The starting design is a nanobody directed at a Myxococcota protein of the polyhydroxyalkanoic acid system family. All structures and binding effects here are computational predictions, with no experimental measurement behind them.

Target sequence: MKYSVKHGLADTSRVRLVVEKAYSAYEERLRDYRPSIDWTGDQQAKIGFTVMSQSVSAELEFDEQELRIDGKVPFLFRPFQGKIESVLGREMDKWLEKARNGEI

Starting nanobody: QVQLVESGGGLVQAGGSLRLSCAASGSDTIFDVVGWYRQAPGKQRDFLAVINPGGPTDYADSVKGRFTISRDNAKNTAYLQMNSLKVEDTAVYYCAALSFGLNFKQYWGQGTQVTVSS

Modelled complex:
């Protein structure tokens, strides 16, 4: 699974803030999925969670223009890759719009 | 709230068969993924079988050829047919389901005991 979007923000520190706020907002709601985020660099993170006892991880990175997410979809969810990508895109668009409008 | 309820557990002699059912109540929503798991005393919960909406299935190596997962979407029910049961199949059996249309909400049943005697 791969997702990419032009974030439209002034700099990468703004993108990092969006990622951190989005993670914090979903962490509480998704507690049962044991979410984690591990920043491997200023502009790179590894996001993990567990669904139906299957560990899922994705790598998130961004630069001055794009935010990218790359994750391997477990066999259980492979037929639903399109749905997963659609939900991810919708949620990321919501958060980026908030940041563009100054709400974050 | 949607609830998953397992049934069909019980005591069976080694070599016997049982059919477990997992019924969903409280919604017309058909789950995207349904799976079966088990937990023996003192062990972690183990994956057994999974079925996707179009019918593809996968199984743990330990149960391939003996267990068959199926589903009946009209009844919103999934099944686990267990054949050639062994004493080591003794465990609490759980079903689980996932719906992507409900923001990846996962549901777990409360479990049903299966005891295989020699």
């Amino acid at each position: 699974m791969k997702y990419s979007v032009k974030h439209g923000l002034a700099d990468t520190s703004r993108v990092r803030l969006v990622v951190e706020k989005a993670y914090s907002a979903y962490e509480e709601r998704l507690r049962d999925y044991r979410p984690s985020i591990d920043w491997t660099g200023d502009q790179q993170a590894k996001i993990g969670f567990t669904v139906m006892s299957q560990s899922v991880s994705a790598e998130l990175e961004f630069d001055e223009q794009e935010l990218r997410i790359d994750g391997k979809v477990p066999f259980l969810f492979r037929p639903f890759q399109g749905k997963i990508e659609s939900v991810l895109g919708r949620e990321m668009d919501k958060w980026l719009e908030k940041a563009r409008n100054g709400e974050i | 709230q949607v609830q998953l309820v397992e049934s069909g557990g019980g005591l069976v002699q080694a070599g016997g068969s049982l059919r477990l059912s997992c019924a969903a109540s409280g919604s017309d929503t058909i789950f995207d993924v349904v799976g079966w798991y088990r937990q023996a005393p003192g062990k972690q919960r183990d994956f057994l079988a999974v079925i996707n909406p179009g019918g593809p299935t996968d199984y743990a190596d330990s149960v391939k050829g003996r267990f068959t997962i199926s589903r009946d979407n009209a009844k919103n029910t999934a099944y686990l047919q267990m054949n050639s049961l062994k004493v080591e199949d003794t465990a609490v059996y759980y079903c689980a389901a996932l719906s992507f249309g409900l923001n990846f909400k996962q549901y777990w049943g409360q479990g049903t005991q299966v005891t295989v005697s020699s």

Numbering runs sequentially along each chain, without an antibody scheme. The nanobody sits on a largely hydrophobic surface. Its Val33, Tyr37, Ala96 and Trp108 gather around the target's Met52, while CDR2 meets the target's Phe75, Leu76, Pro79 and Phe80. CDR3 reaches the target's Tyr33, Phe77 and the helix bearing Lys83, Ile84 and Val87.

Each variant carries substitutions in the nanobody and is compared with the template, the best design so far.

## Variant 1: G35I, F100I, Q106K

Gly35 grazes the target's Met52, and Phe100 lies against its Phe77, Phe80, Lys83 and Ile84. Gln106 hydrogen-bonds with the target's Tyr33 and Met52 backbone. The variant ranks worse and yields no reliable pose. Isoleucine may crowd the space that glycine leaves, but any of the substitutions could be responsible.

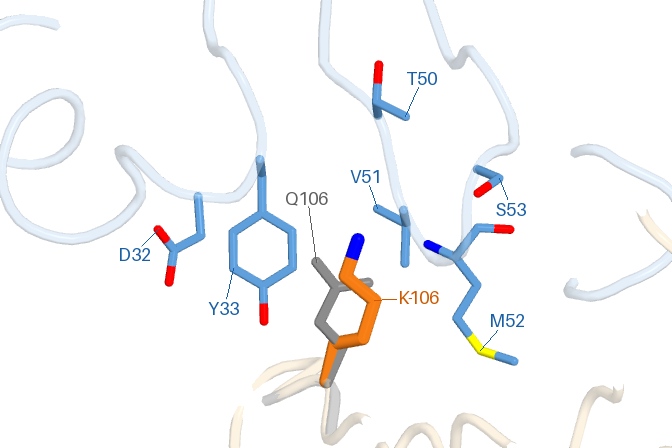
Q106K near the target's Tyr33 and Met52, with the variant overlaid on the earlier pose (old side chain gray, new orange, target blue). Here and below, any dashes link polar atoms that lie close in one sampled model; the text counts only contacts that most of the models share.

## Variant 2: N52Y, A97P

Asn52 rests on the target's Pro79, and Ala97 only brushes its Met52. Predicted affinity falls, and the model cannot place the nanobody with confidence. Proline might distort the base of CDR3, or tyrosine might be too bulky.

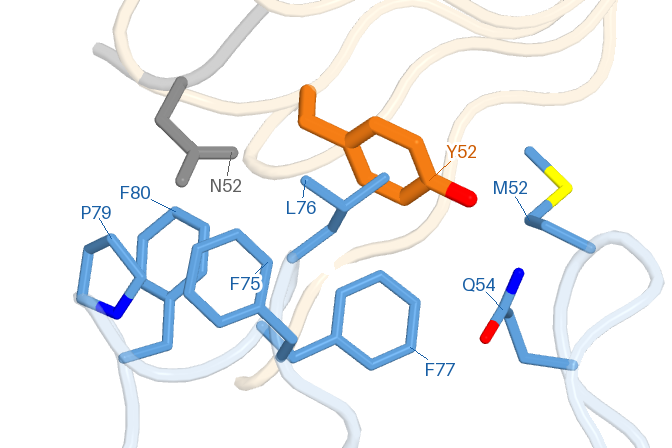
N52Y near the target's Leu76, Pro79 and Phe80.

## Variant 3: N52R

Asn52, the contact for the target's Pro79, now changes alone. The variant ranks about level with the template, which stays. Arg52 lies against the target's Phe75 and Leu76 instead, apparently an even trade.

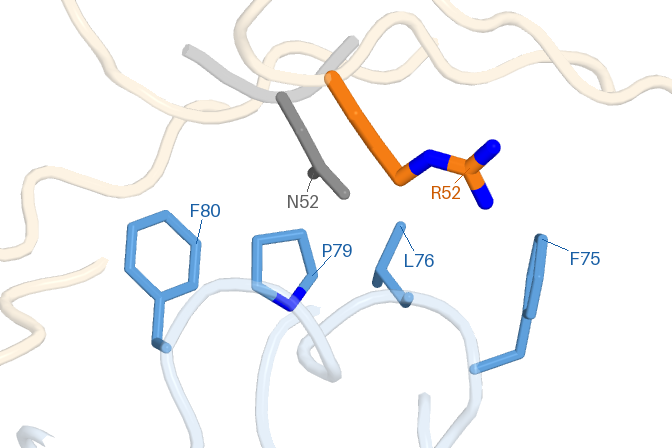
N52R with the target's Phe75, Leu76 and Pro79.

## Variant 4: P56Q, L102Y

Neither Pro56 nor Leu102 touches the target consistently. This pair outperforms the starting design in silico and becomes the template.

Gln56 reaches the target's Phe75, while Tyr102 has no stable partner. The nanobody's Leu98 gains the target's Met52, though Asn52, Asp58 and Trp108 lose their packing contacts. Replacing proline may let CDR2 settle differently, but neither substitution is tested alone.

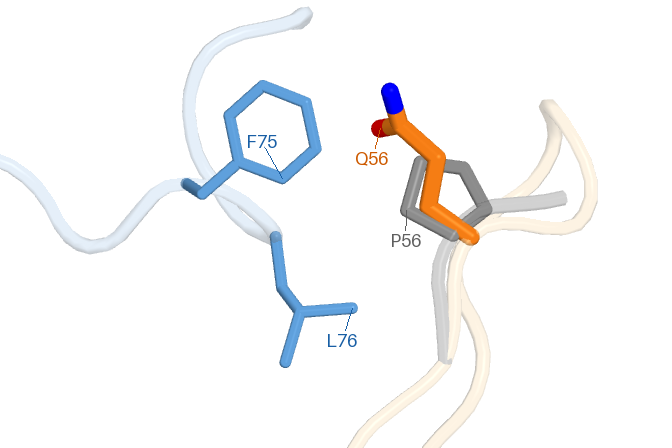
P56Q by the target's Phe75 and Leu76, with the old binder overlaid on the new pose.

## Variant 5: D32H, F100I

The nanobody's Asp32 touches the target's Phe80, and its Phe100 meets both Phe77 and Phe80. Predicted affinity is essentially unchanged, so the template stands.

His32 keeps the target's Phe80, and Ile100 trades Phe77 for Lys83. Tyr102 engages the target's Arg90, but Phe104 loses its backbone hydrogen bond to the target's Tyr33. Gains and losses seem to cancel.

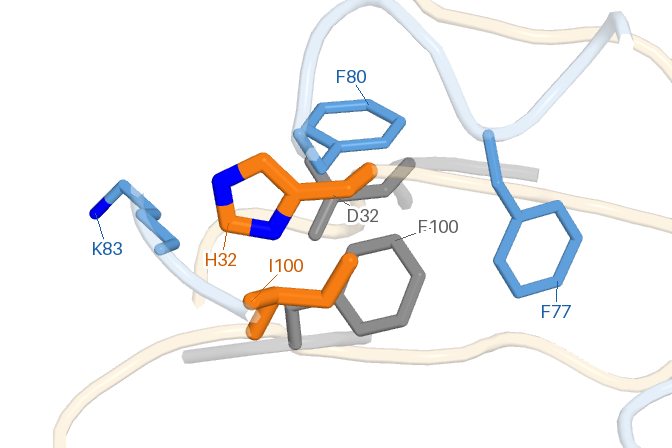
F100I and D32H beside the target's Phe77, Phe80 and Lys83.

## Variant 6: V50T, L98M

Val50 contacts the target's Leu76, and Leu98 its Val51 and Met52. The variant underperforms in silico. Thr50 keeps the same partner, and Met98 even adds the target's Phe77, so the contacts do not explain the decline. A hydroxyl beside leucine, or methionine's flexibility, could carry a cost.

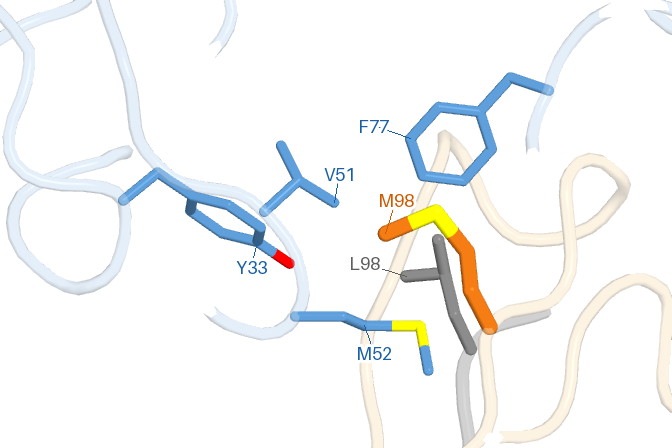
L98M with the target's Val51, Met52 and Phe77.

## Variant 7: V33H, A96I

The nanobody's Val33 and Ala96 both touch the target's Met52, and Val33 also meets Phe77. The pair ranks worse, with no dependable pose. Both new side chains are larger, which suggests limited room here.

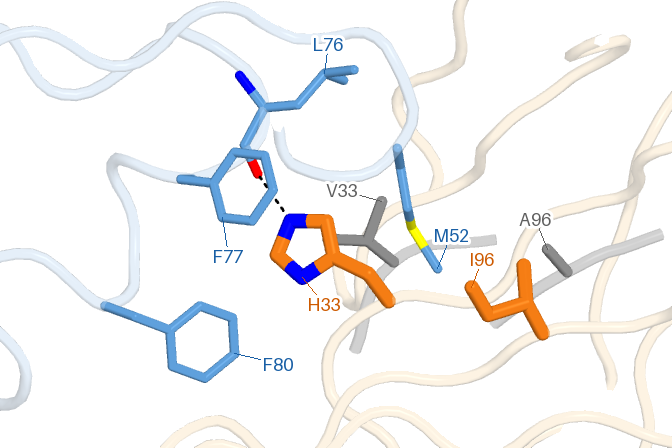
V33H and A96I around the target's Met52 and Phe77.

## Variant 8: Q56M, F100W, F104W

Gln56 rests on the target's Phe75, and Phe100 on its Phe77 and Phe80. Phe104 touches the target's Ile84 and makes a backbone hydrogen bond to its Tyr33. The ranking hardly moves, and the template is retained.

Met56 preserves the Phe75 contact. Trp100 touches only the target's Lys83, while Trp104 takes over Phe77 and Phe80. The larger rings appear to redistribute the packing without improving it.

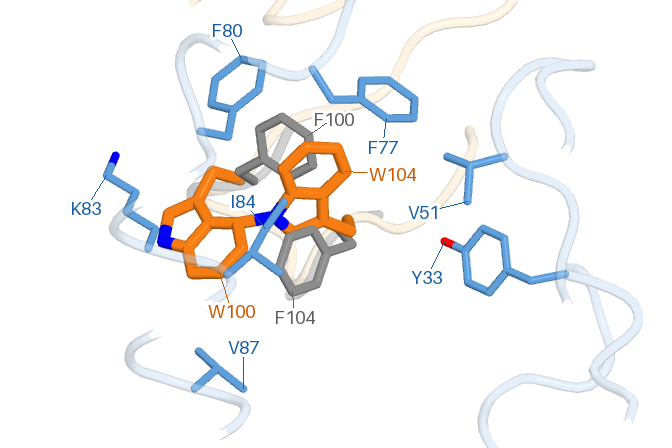
F100W and F104W among the target's Phe77, Phe80, Lys83 and Ile84.

## Variant 9: D32F, F104W

The nanobody's Asp32 borders the target's Phe80, while Phe104 engages its Tyr33 and Ile84. Predicted affinity drops. Trp104 merely keeps the old contacts, and Phe32 spreads across the target's Phe77, Pro79 and Phe80. The contacts give no clear cause, a reminder that touching more residues need not mean fitting better.

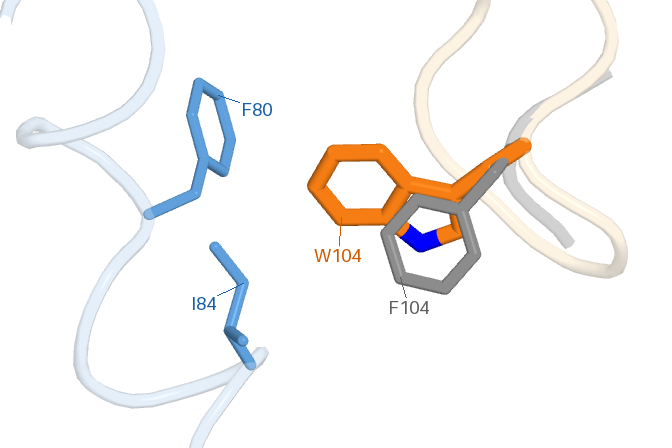
F104W near the target's Phe80 and Ile84.

## Variant 10: D32S, V33K

These CDR1 neighbours face hydrophobic target residues: Asp32 meets Phe80, and Val33 meets Met52 and Phe77. The variant ranks far worse, and no convincing pose emerges. Burying lysine's charge among these side chains is a plausible cause, although the serine may contribute.

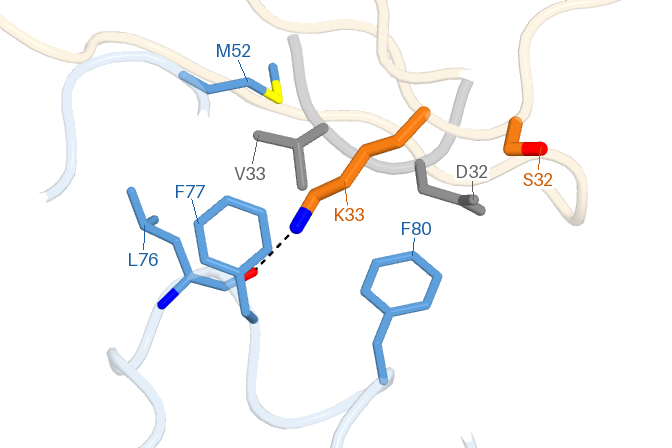
V33K and D32S near the target's Met52, Phe77 and Phe80.

## Variant 11: V34S, D58K, Q106F

Val34 skims the target's Met52, and Asp58 its Gln54 and Leu76. Gln106 lies against the target's Tyr33 and Met52, hydrogen-bonding to the latter's backbone. Predicted affinity rises, and all three substitutions enter the template.

Ser34 remains marginal, Lys58 bonds to the backbone of the target's Ser53, and Phe106 keeps glutamine's packing partners. The nanobody's Phe47 and Val50 gain the target's Met52, with Val50 leaving Leu76, while Tyr37 and Phe104 lose hydrogen bonds. An aromatic ring probably suits the tyrosine and methionine surface, but the lysine's new bond could matter as much.

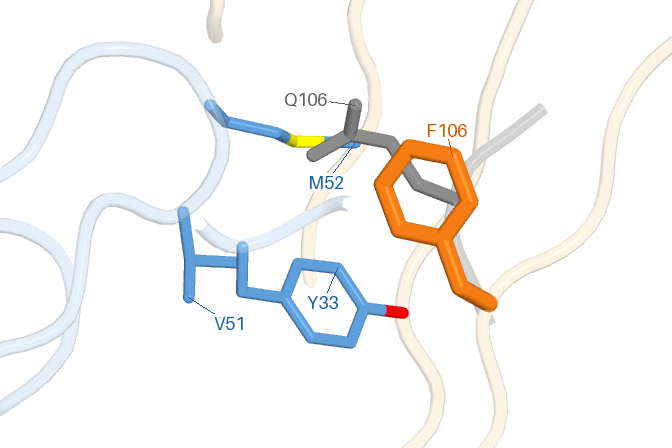
Q106F against the target's Tyr33, Val51 and Met52.

## Variant 12: F104I

In this template, Phe104 has no lasting contact with the target. The variant ranks better and is carried forward.

Ile104 settles against the target's Ile84 and Val87. Nearby, Phe100 gains a backbone hydrogen bond to the target's Lys83, and Tyr102 a hydrogen bond to its Arg90. As the only substitution, isoleucine earns the credit, probably because its compact shape fits the helix and lets the loop lie closer.

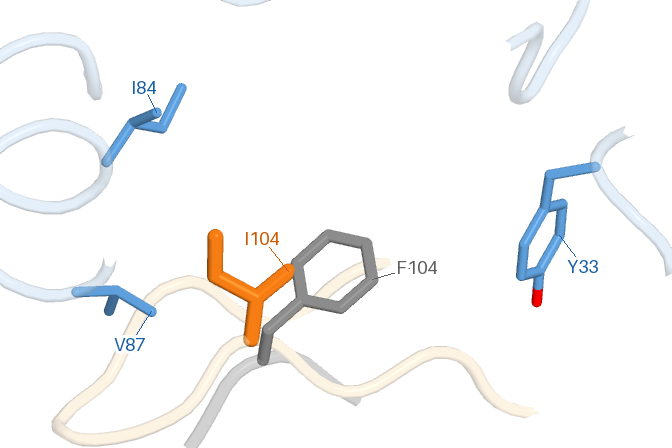
F104I beside the target's Ile84 and Val87.

## Variant 13: F100L

Phe100 now spans the target's Phe77, Phe80, Lys83 and Ile84, with a backbone hydrogen bond to Lys83. Predicted affinity falls sharply.

Leu100 keeps that bond but packs only against Phe80. Farther away, the nanobody's Phe47 loses the target's Met52, and its Phe106 loses Val51. Hydrophobicity alone seems insufficient here, and leucine's shape may fit the site poorly.

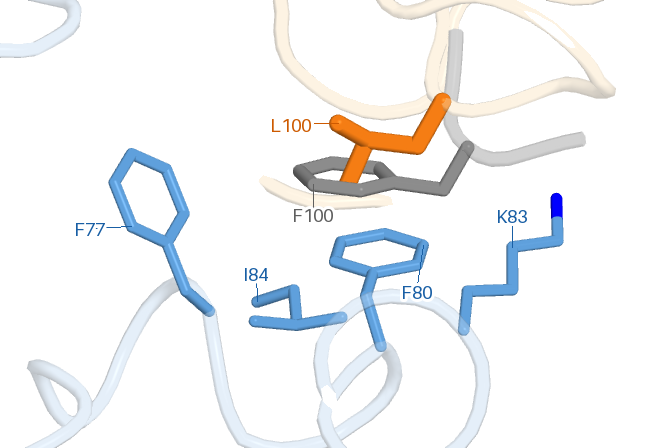
F100L with the target's Phe77, Phe80, Lys83 and Ile84.

## Variant 14: P53S, F100I, Y102L

Pro53 rests on the target's Phe80, and Phe100 covers the patch from Phe77 to Ile84. Tyr102 lies along the target's Arg90 and hydrogen-bonds to it. The variant underperforms in silico by a wide margin.

Ser53 loses its hold, Ile100 gives up Phe77 and the bond to Lys83, and Leu102 retains only a backbone bond to Arg90. The nanobody's Asp32 gains a salt bridge to the target's Lys83, but this apparently cannot offset the combined losses.

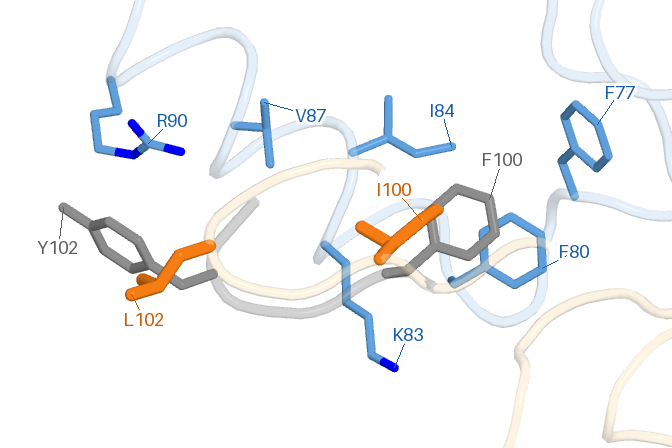
F100I and Y102L near the target's Phe80, Lys83, Ile84 and Arg90.

## Variant 15: L98V, F100I

Leu98 touches the target's Val51, Met52 and Phe77, and Phe100 its Phe77, Phe80, Lys83 and Ile84. The pair outperforms the template in silico and replaces it.

Val98 keeps only Phe77, while Ile100 holds Phe77, Phe80 and Lys83 without the backbone bond. The nanobody's Tyr37, Val50 and Phe106 gain packing on the target's Met52, Leu76 and Leu30 respectively, as Val33 and Phe106 leave Met52. The smaller side chains may let the surfaces reseat. F100I also appears in level and poorer variants, so its value probably depends on its neighbours.

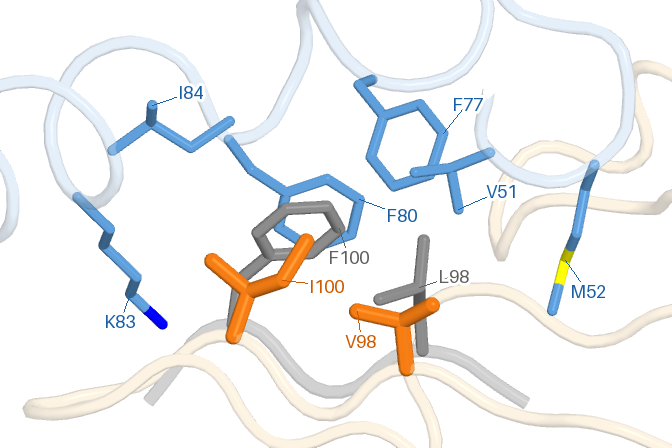
F100I and L98V near the target's Met52, Phe77, Phe80 and Lys83.

## Variant 16: I100L, F106M

Ile100 contacts the target's Phe77, Phe80 and Lys83, and Phe106 its Leu30, Tyr33 and Val51. The variant ranks much worse and is set aside.

Leu100 loses Lys83, and Met106 exchanges Leu30 and Val51 for Met52. The nanobody's Tyr37 and Phe47 release the target's Met52, while Val33 and Ala96 pick it up. The result echoes the earlier leucine at position 100, though losing the ring at 106 may also count.

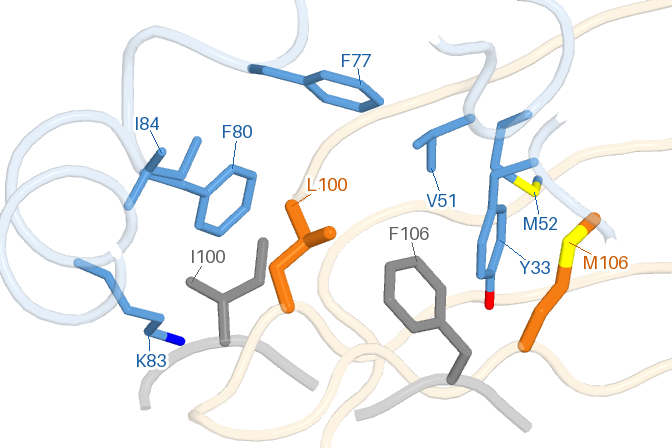
I100L and F106M with the target's Tyr33, Val51, Met52, Phe77 and Phe80.

## The resulting design

Variant 15 is the best overall, ranking far better than the start with a confidently predicted interface. It carries V34S, P56Q, D58K, L98V, F100I, L102Y, F104I and Q106F.

Final sequence: QVQLVESGGGLVQAGGSLRLSCAASGSDTIFDVSGWYRQAPGKQRDFLAVINPGGQTKYADSVKGRFTISRDNAKNTAYLQMNSLKVEDTAVYYCAAVSIGYNIKFYWGQGTQVTVSS

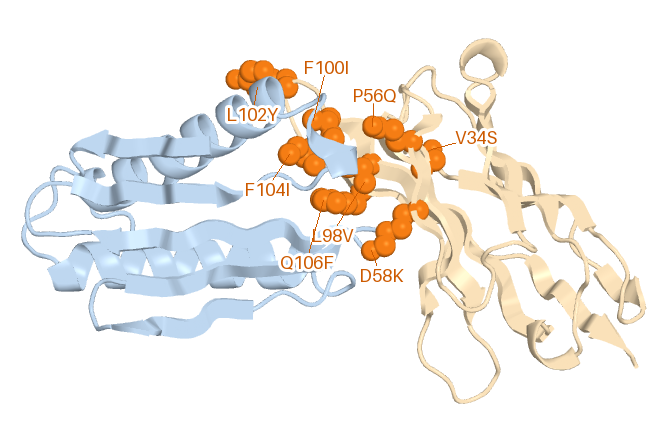
The whole final complex, with the target pale blue, the binder pale orange and side chains that differ from the start as orange spheres.

## What this target wants

The predictions favor hydrophobic side chains of well-matched shape at the centre. The nanobody's Val33, Pro53, Val98 and Ile100 cover the target's Phe77 and Phe80, and compact Ile104 fits its Ile84 and Val87. Aromatic Phe106 spans the target's Leu30, Tyr33 and Val51, while Tyr37, Phe47 and Val50 surround its Met52. Of the retained substitutions, only F104I is supported by a test on its own.

Around this core, the favored design uses side chains that both pack and hydrogen-bond. Lys58 pairs with the target's Ser53, Tyr102 with its Arg90, Asn52 with its Leu76 backbone and Trp108 with its Asp32. Gln56 adds packing against the target's Phe75.

The predictions most clearly disfavor leucine at nanobody position 100. Combined substitutions also caution against charge or bulk at 33, larger residues at 35 and 96, proline at 97, and giving up Pro53, Tyr102 or Phe106. Variants with tryptophan in CDR3 bring no predicted gain, suggesting that this surface rewards fit more than size.